The starting design is a 65-residue minibinder set against a polymer-forming cytoskeletal protein from Phycisphaerae. All structures and binding outcomes here are computational predictions, not measurements.

Target sequence: MADNATNQEFPTVLGPDASFKGELTFEKGMRLMGKLEGKITTPGRIHVTKEAKMSADVEAGAIIVEGDVQGNLSATDRIELKNSARYEGDLRASKLVVDEGAVFSGHVTVGPDAVKNAPKIPPQDFNKQKAPQNQPNQPQGQK

Starting binder: GYLTLAALMRRLQRQLEALRRLPNGREIREEYIVVDKDGREYIARLHAEADGRNLTLDVFPRPPQ

Here is the predicted structure of the unmutated complex.
């Protein structure tokens, strides 16, 4: 009945009625079933379940998405967008797995250099950088 | 055609693997219409480096007509 392997893989749990704002770190794994806003830093794994809503910048070893996610995701190993995932934002990973049914919009970088130490653009270079606003004014890139 | 995002990603992974094994000096720049499970259309713009190491992809909703 109980699954001990699941507890060892995701010992940190935010349940479906939880709401968290802030910065969170853990070593092994987290299962998010509720709402989280802020920042996550871990060498381990995060599982965003179907019920979860996450608005956060995440640096992780691996990220498994089944729920609603907005923000910048960075995973040194892989990101998986499962069948029920809805994701919007900038995603960087060595590998990206996208299951049928996943919904995604935003920018993706995949490969061994995707999660390099230096950002592609320095923090707020006025020249080309605009803070992401909740406003897609450019329906398509014009040449 | 109307690929799903999942189907497009599988196709791109195969192309990148081939390019890494047999580089031809050509980057890949392509644009696709992809659909989600609800029939919503997105534009997927992709760029792969000539050595096949890295892929960038922009996916955004297709404008209404």
């Amino acid at each position: 009945m109980a699954d001990n392997a699941t507890n060892q893989e995701f010992p940190t749990v935010l349940g479906p009625d939880a709401s968290f704002k802030g910065e969170l770190t853990f070593e092994k794994g987290m299962r998010l079933m509720g709402k989280l806003e802020g920042k996550i830093t871990t060498p381990g794994r995060i599982h965003v379940t179907k019920e979860a809503k996450m608005s956060a910048d995440v640096e992780a070893g691996a990220i498994i998405v089944e729920g609603d996610v907005q923000g910048n995701l960075s995973a040194t190993d892989r990101i998986e967008l499962k069948n029920s995932a809805r994701y919007e934002g900038d995603l960087r990973a060595s590998k990206l797995v996208v299951d049928e049914g996943a919904v995604f919009s935003g920018h993706v970088t995949v490969g061994p250099d995707a999660v390099k130490n230096a950002p592609k653009i320095p923090p707020q270079d006025f020249n080309k950088q605009k803070a992401p606003q909740n406003q897609p004014n450019q329906p398509q890139g014009q040449k | 055609g109307y690929l799903t995002l999942a189907a497009l990603m599988r196709r791109l992974q195969r192309q990148l693997e081939a390019l890494r094994r047999l580089p031809n000096g050509r980057e890949i720049r392509e644009e696709y219409i992809v659909v989600d499970k609800d029939g919503r259309e997105y534009i997927a713009r992709l760029h792969a480096e000539a050595d096949g190491r890295n892929l960038t992809l922009d996916v955004f909703p297709r404008p209404p007509q």

The binder's third strand runs alongside a target strand, with backbone hydrogen bonds from binder L55, L57 and V59 to target V110, V108 and G106, respectively. Its first helix lays L5, A6 and M9 over the target's surface around V98 and F104, while binder T4 and R10 engage target E100. Binder D36 and K37 meet target V103 and G101, and a loop carrying binder R53 and N54 reaches target P112 and D113.

Each variant is made from, and compared with, the parent: the best design up to that point.

## Variant 1: L57→Q

With L57→Q in the binder's third strand, the design ranks far worse. Leucine pairs through its backbone with target V108, but with glutamine the model cannot place the binder reliably. Glutamine has the same backbone groups, so the likely problem is a polar side chain in a hydrophobic setting. The starting design remains the parent.

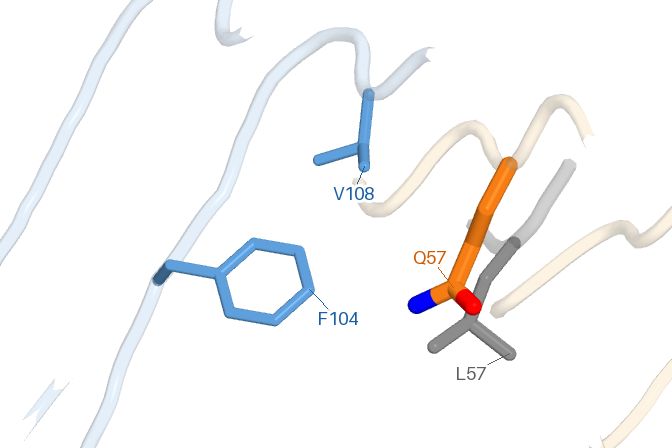
Binder L57→Q near target F104 and V108, with the old side chain gray, the new one orange and target residues blue. Each close-up shows one of several predicted models, with close polar atoms joined by dashes; the discussion ignores those that don't recur across predictions.

## Variant 2: V59→A

The swap V59→A, farther along that strand, comes out behind in the prediction. Alanine keeps the backbone bond to target G106 and the contact with F104, but loses S105. The binder shifts, and its Q13 gains a hydrogen bond to the backbone of target L96. A methyl group probably underfills this site.

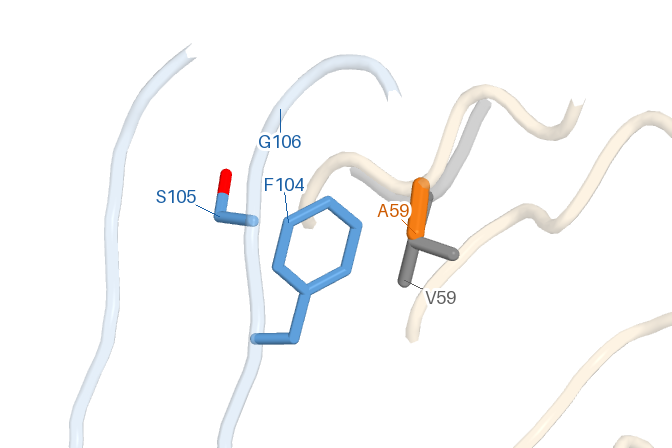
Binder V59→A beside target F104, S105 and G106.

## Variant 3: T56→I

T56→I, also in the third strand, makes the design less likely to bind, by the model. Threonine rests against target T109, whereas isoleucine only grazes H107, V108 and T109. In the shifted pose, binder L16 meets target V110, and binder N54 meets target G111 but loses a hydrogen bond to D113. The smaller, polar threonine may be a better neighbor for T109.

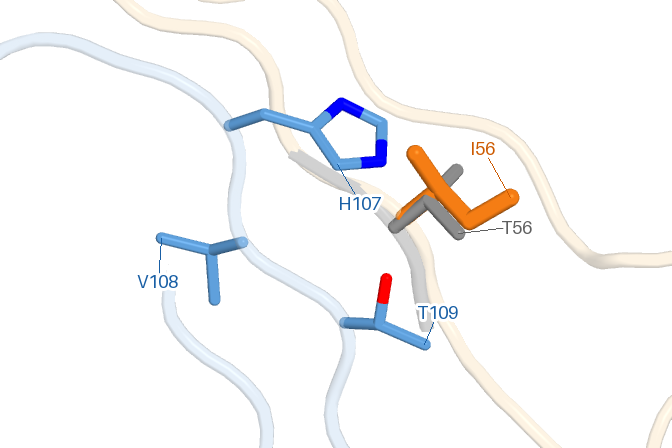
Binder T56→I with target H107, V108 and T109.

## Variant 4: L16→M/L46→V

The pair L16→M/L46→V, in the first helix and second strand, ranks better and becomes the parent. Neither leucine has a lasting target contact; methionine now brushes target V110 and G111, while valine makes no consistent contact.

The binder resettles: its Q13 bonds to the backbone of target L96, its R53 leans on target D113, and its L57 packs against target V108. Binder N54 loses its hydrogen bonds to D113, and binder D58 its packing against target H107. Better hydrophobic seating may explain the gain, but neither swap can be credited alone.

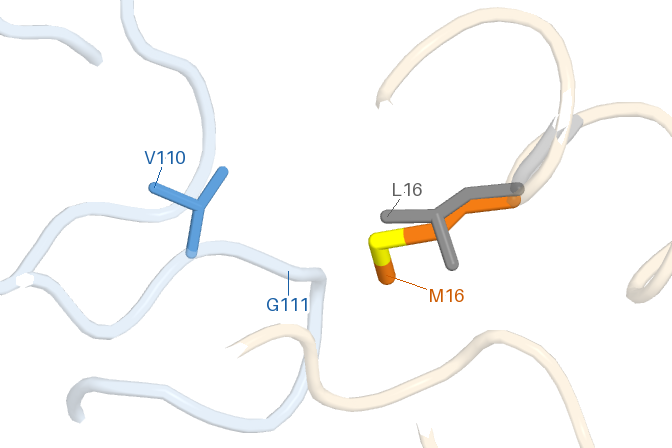
Binder L16→M near target V110 and G111, with the old binder overlaid on the new pose.

## Variant 5: R53→I

The loop swap R53→I ranks about level with the parent and is not kept. Isoleucine still lies against target P112 and D113, but lacks arginine's salt bridge and backbone bond to D113. It also removes a positive charge near target K116, and in the shifted pose binder N54 bonds to the D113 backbone. These changes may cancel.

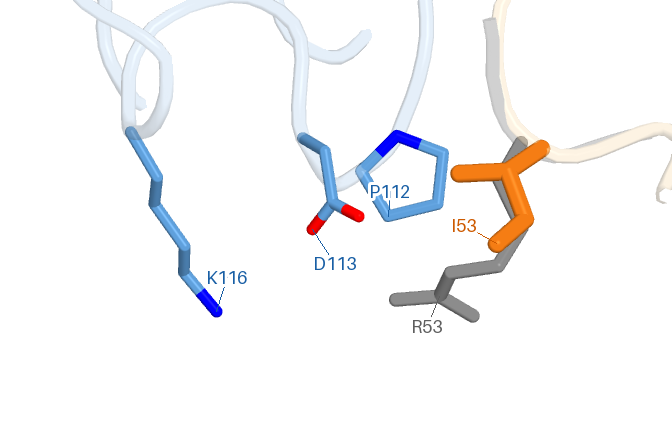
Binder R53→I with target P112, D113 and K116.

## Variant 6: M16→I

M16→I in the first helix comes out ahead in the prediction and is carried forward. Methionine's faint contact with target V110 and G111 disappears. Binder N54 regains its hydrogen bonds to target D113, while binder T4 and R53 lose packing against target E100 and D113, respectively. Isoleucine has no lasting target contact, so its benefit is presumably indirect, perhaps through the binder's own packing.

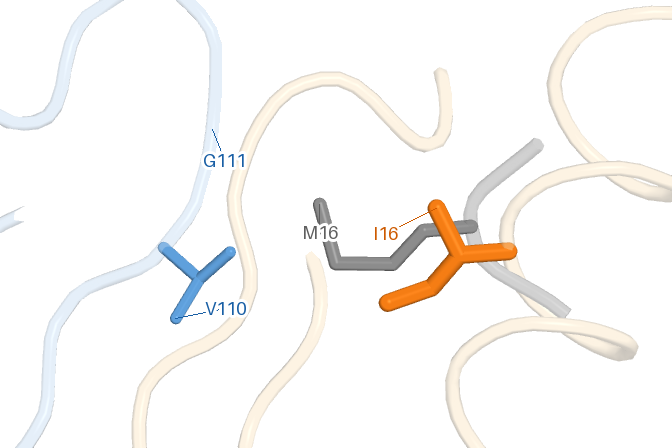
Binder M16→I shown with target V110 and G111.

## Variant 7: A6→F/D36→Y

Together, A6→F/D36→Y in the first helix and first strand rank worse. Phenylalanine keeps alanine's contacts with target D99 and E100 but loses V98, and E100 loses its hydrogen bond from binder T4 and salt bridge from binder R10. Tyrosine stays on target V103 and adds a bond to the F104 backbone, while binder Y42 reaches target S105. A bulky ring may unseat the helix, though the swaps are not tested separately.

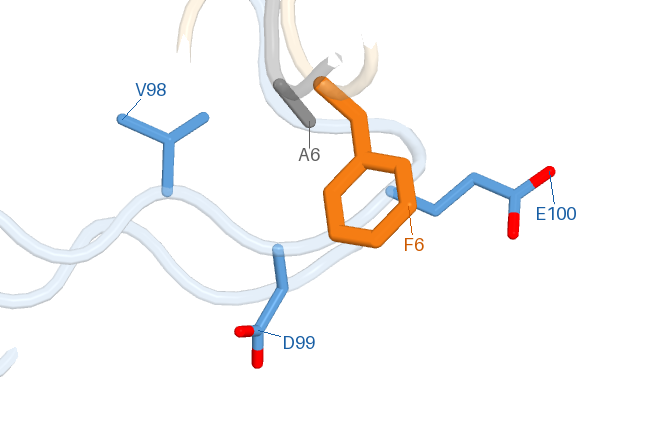
Binder A6→F beside target V98, D99 and E100.

## Variant 8: R53→Y

By the model, the loop variant R53→Y is far less likely to bind. Tyrosine keeps the contact with target P112 but loses the salt bridge to D113, and binder N54 also drops a hydrogen bond to D113. Isoleucine gave up that salt bridge harmlessly in an earlier parent, so charge alone is a poor explanation. The rigid ring may suit this loop badly.

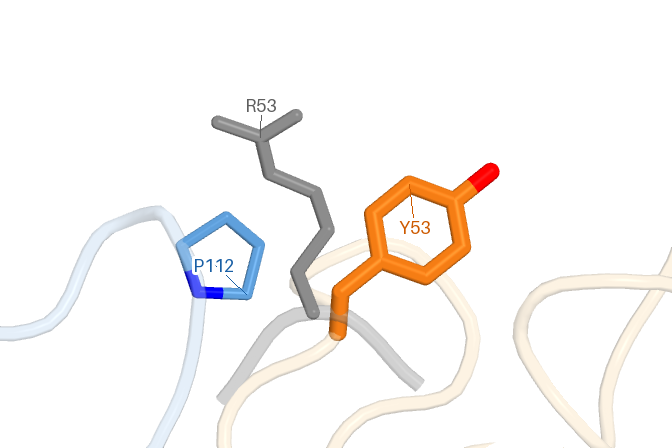
Binder R53→Y at target P112, with the old binder superposed on the new pose.

## Variant 9: Y42→W

Y42→W in the second strand leaves the ranking essentially unchanged, and the parent stays. Tyrosine skims target V103 and F104, while the larger tryptophan sits against V103 and S105. Binder N54 loses its hydrogen bonds to target D113. The added packing brings no net predicted benefit.

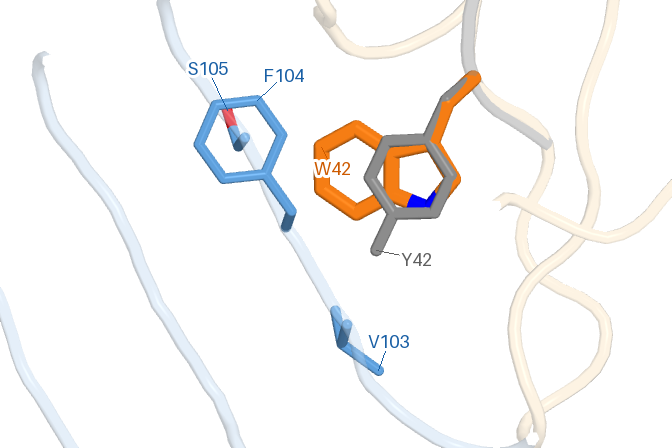
Binder Y42→W near target V103, F104 and S105, with the old binder overlaid on the new pose.

## Variant 10: V59→F

V59→F in the third strand falls far behind in the prediction. Like alanine, phenylalanine retains target F104 and the backbone bond to G106 while losing S105. That alone does not explain the larger drop. With smaller and larger side chains both disfavored, the site seems to need valine's compact, branched shape, which also suits a strand.

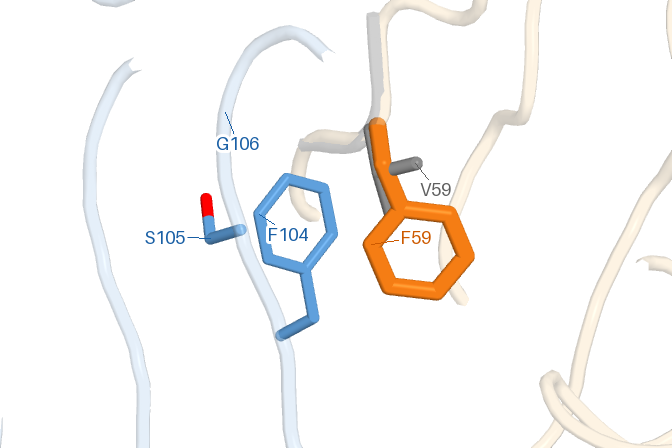
Binder V59→F with target F104, S105 and G106, the old binder aligned to the new pose.

## Variant 11: N54→E

With the loop swap N54→E, the design is more likely to bind, by the model, and becomes the parent. Asparagine lies against target D113 and hydrogen-bonds to its side chain and backbone. Glutamate instead rests on target T109. Its negative charge may steer it away from D113, with its longer chain reaching the target strand. The hydrogen bonds it gives up appear dispensable.

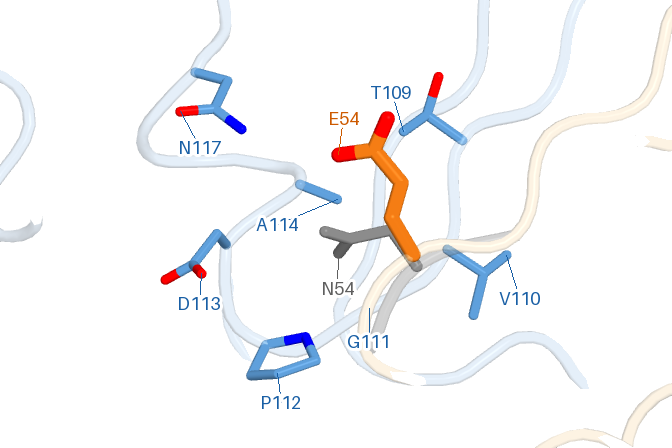
Binder N54→E among target T109, V110, G111, P112, D113, A114 and N117.

## Variant 12: D36→K/D58→I

D36→K/D58→I, in the first and third strands, ranks far worse. Lysine makes fuller contact with target V103, and isoleucine replaces a hydrogen bond to target H107 with nonpolar packing. Binder T56 also loses target T109, and binder L57 loses a backbone hydrogen bond to H107. The losses cluster along the paired strand, suggesting trouble there, but either swap could be responsible.

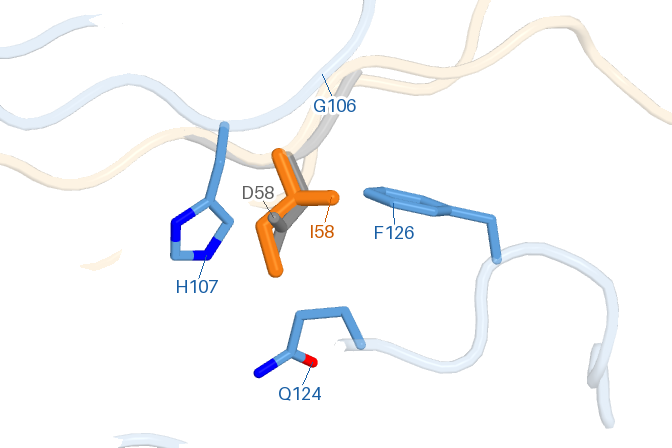
Binder D58→I with target G106, H107, Q124 and F126, the old binder overlaid on the new pose.

## Variant 13: E27→P

E27→P, in a binder loop, roughly ties with the parent and is set aside. Neither residue holds a contact with the target, although binder E54 picks up one with target D113. This loop apparently tolerates proline's restricted backbone.

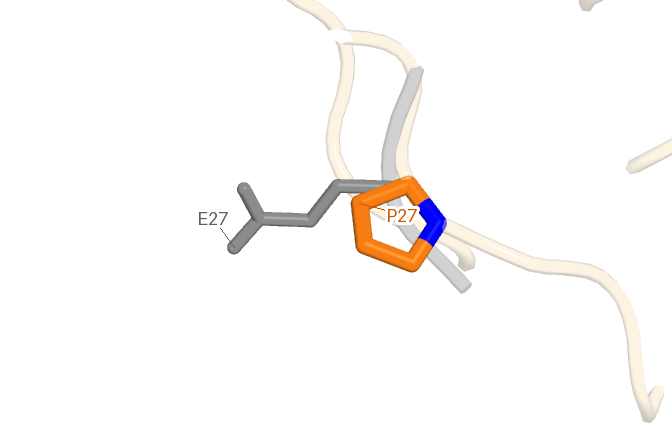
Binder E27→P, with the old binder superposed on the new pose and no target residue near enough to draw.

## Variant 14: R10→Q/Y42→W

With R10→Q/Y42→W, in the first helix and second strand, the prediction hardly moves, so neither swap is kept. Glutamine loses arginine's salt bridge to target E100. Tryptophan trades tyrosine's light contacts for target S105, which binder V59 releases. Since Y42→W alone was neutral in an earlier parent, the salt bridge probably contributes little.

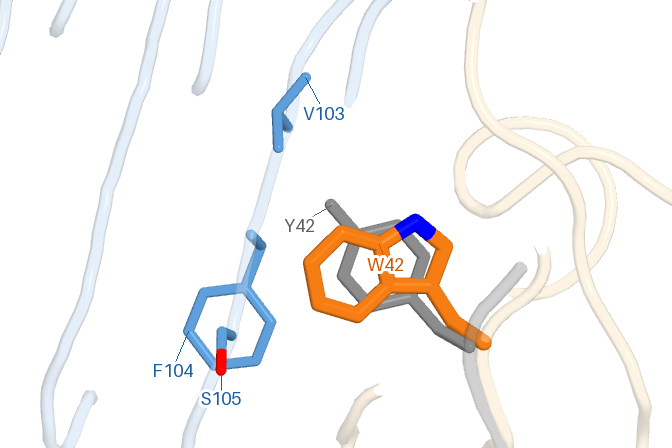
Binder Y42→W alongside target V103, F104 and S105.

## Variant 15: Q13→R

With Q13→R in the first helix, the design is about as likely to bind, by the model, and the parent is retained. Glutamine only brushes target K95 and L96, and arginine finds no stable partner. There seems to be little at stake in this marginal contact.

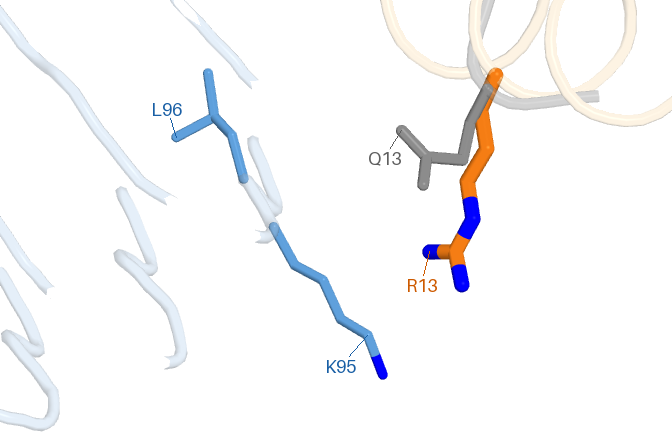
Binder Q13→R near target K95 and L96.

## Variant 16: A7→L

A7→L, in the same helix, comes out behind in the prediction. Alanine and leucine both merely graze target E100, so the contacts do not explain the result.

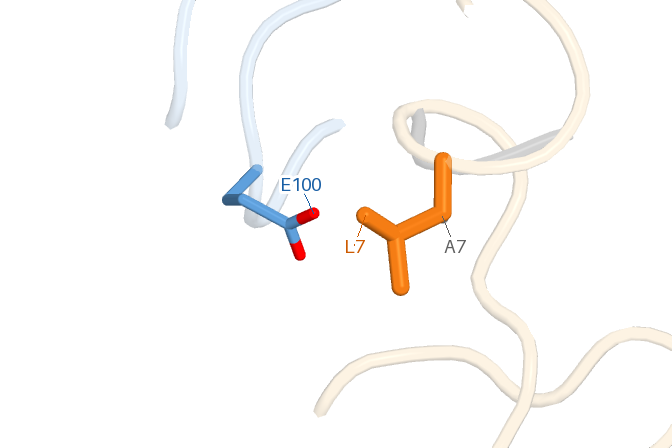
Binder A7→L near target E100, with the old binder aligned to the new pose.

## Variant 17: L5→S

The helix swap L5→S ranks worse. Leucine spans target V98 and F104, while serine reaches only F104. Binder D38 gains a salt bridge to target R86 and binder Y42 meets target S105, but binder L57 loses its backbone bond to target H107. A small polar residue probably covers this hydrophobic patch poorly.

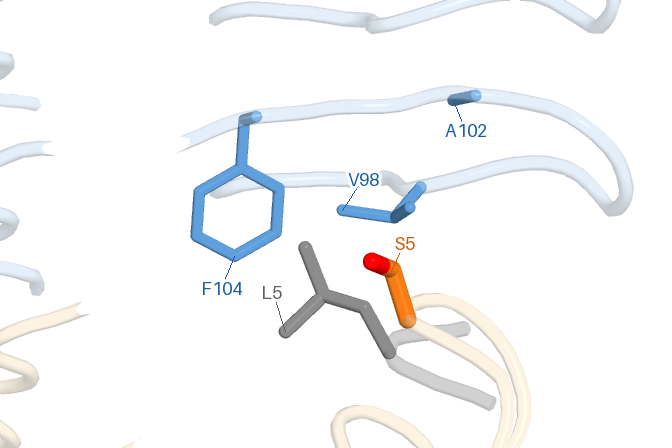
Binder L5→S with target V98, A102 and F104.

## Variant 18: L5→M

At the same position, L5→M comes out ahead in the prediction and becomes the parent. Methionine keeps target F104 and exchanges V98 for V103. Its flexible, unbranched chain may follow this surface more closely while remaining hydrophobic.

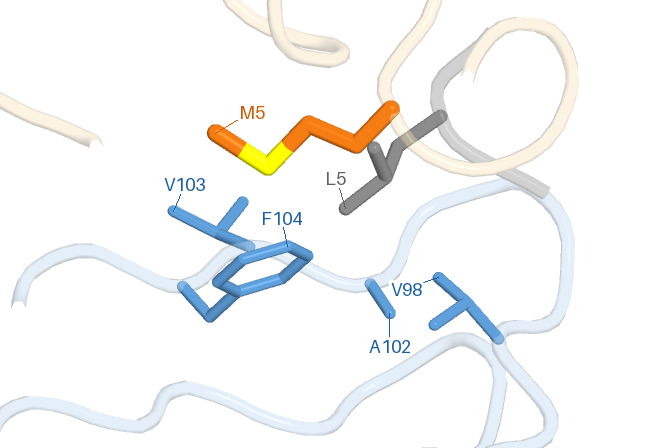
Binder L5→M with target V98, A102, V103 and F104.

## Variant 19: M5→V

M5→V leaves the design less likely to bind, by the model, so methionine stays. Where methionine lies against target V103 and F104, valine scarcely reaches V98 and F104. New contacts from binder K37, Y42 and R53 to target G101, S105 and D113, respectively, do not compensate. Taken with serine and leucine, this suggests that the position needs reach as well as hydrophobicity.

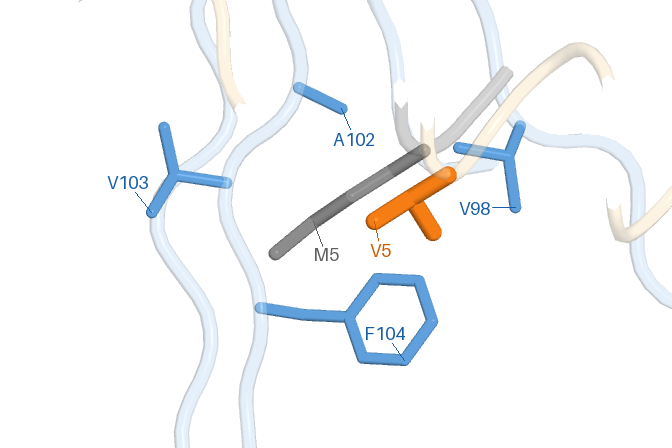
Binder M5→V with target V98, A102, V103 and F104.

## The best design and what the target wants

The best design is variant 18, carrying L5→M/L16→I/L46→V/N54→E relative to the start. It ranks far better than the starting design, and its interface is predicted with confidence.

Final binder: GYLTMAALMRRLQRQIEALRRLPNGREIREEYIVVDKDGREYIARVHAEADGRELTLDVFPRPPQ

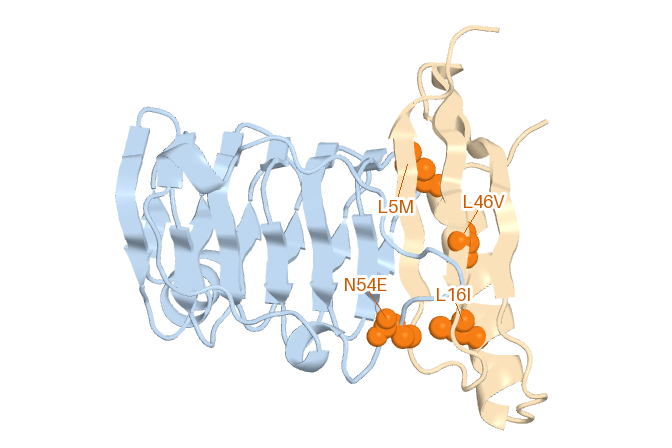
The whole final complex, with the target pale blue, the binder pale orange and side chains that differ from the start as orange spheres.

The predictions favor a binder strand paired with target G106 to V110 and carrying alternating side chains. Hydrophobic binder L57 and V59 lie against target V108 and F104, while polar binder T56 and D58 meet target T109 and H107. The predictions also favor a helix covering the adjoining hydrophobic surface, with a long, flexible methionine at binder position 5 on target V103 and F104. Binder A6 and M9 cover target V98, although neither is varied alone. Elsewhere in the binder, the model prefers glutamate at 54, against target T109, and isoleucine at 16, probably for indirect reasons.

The binder residues to avoid, by the model, are glutamine at 57, alanine or phenylalanine at 59, isoleucine at 56, short side chains at 5, leucine at 7 and tyrosine at 53. Bulk at 6 and a nonpolar residue at 58 are suspect, but only from paired swaps. The salt bridges from binder R10 and R53 can each be lost at little predicted cost, so the predictions appear to favor intact strand pairing and well-sized hydrophobic side chains over charged contacts at the rim.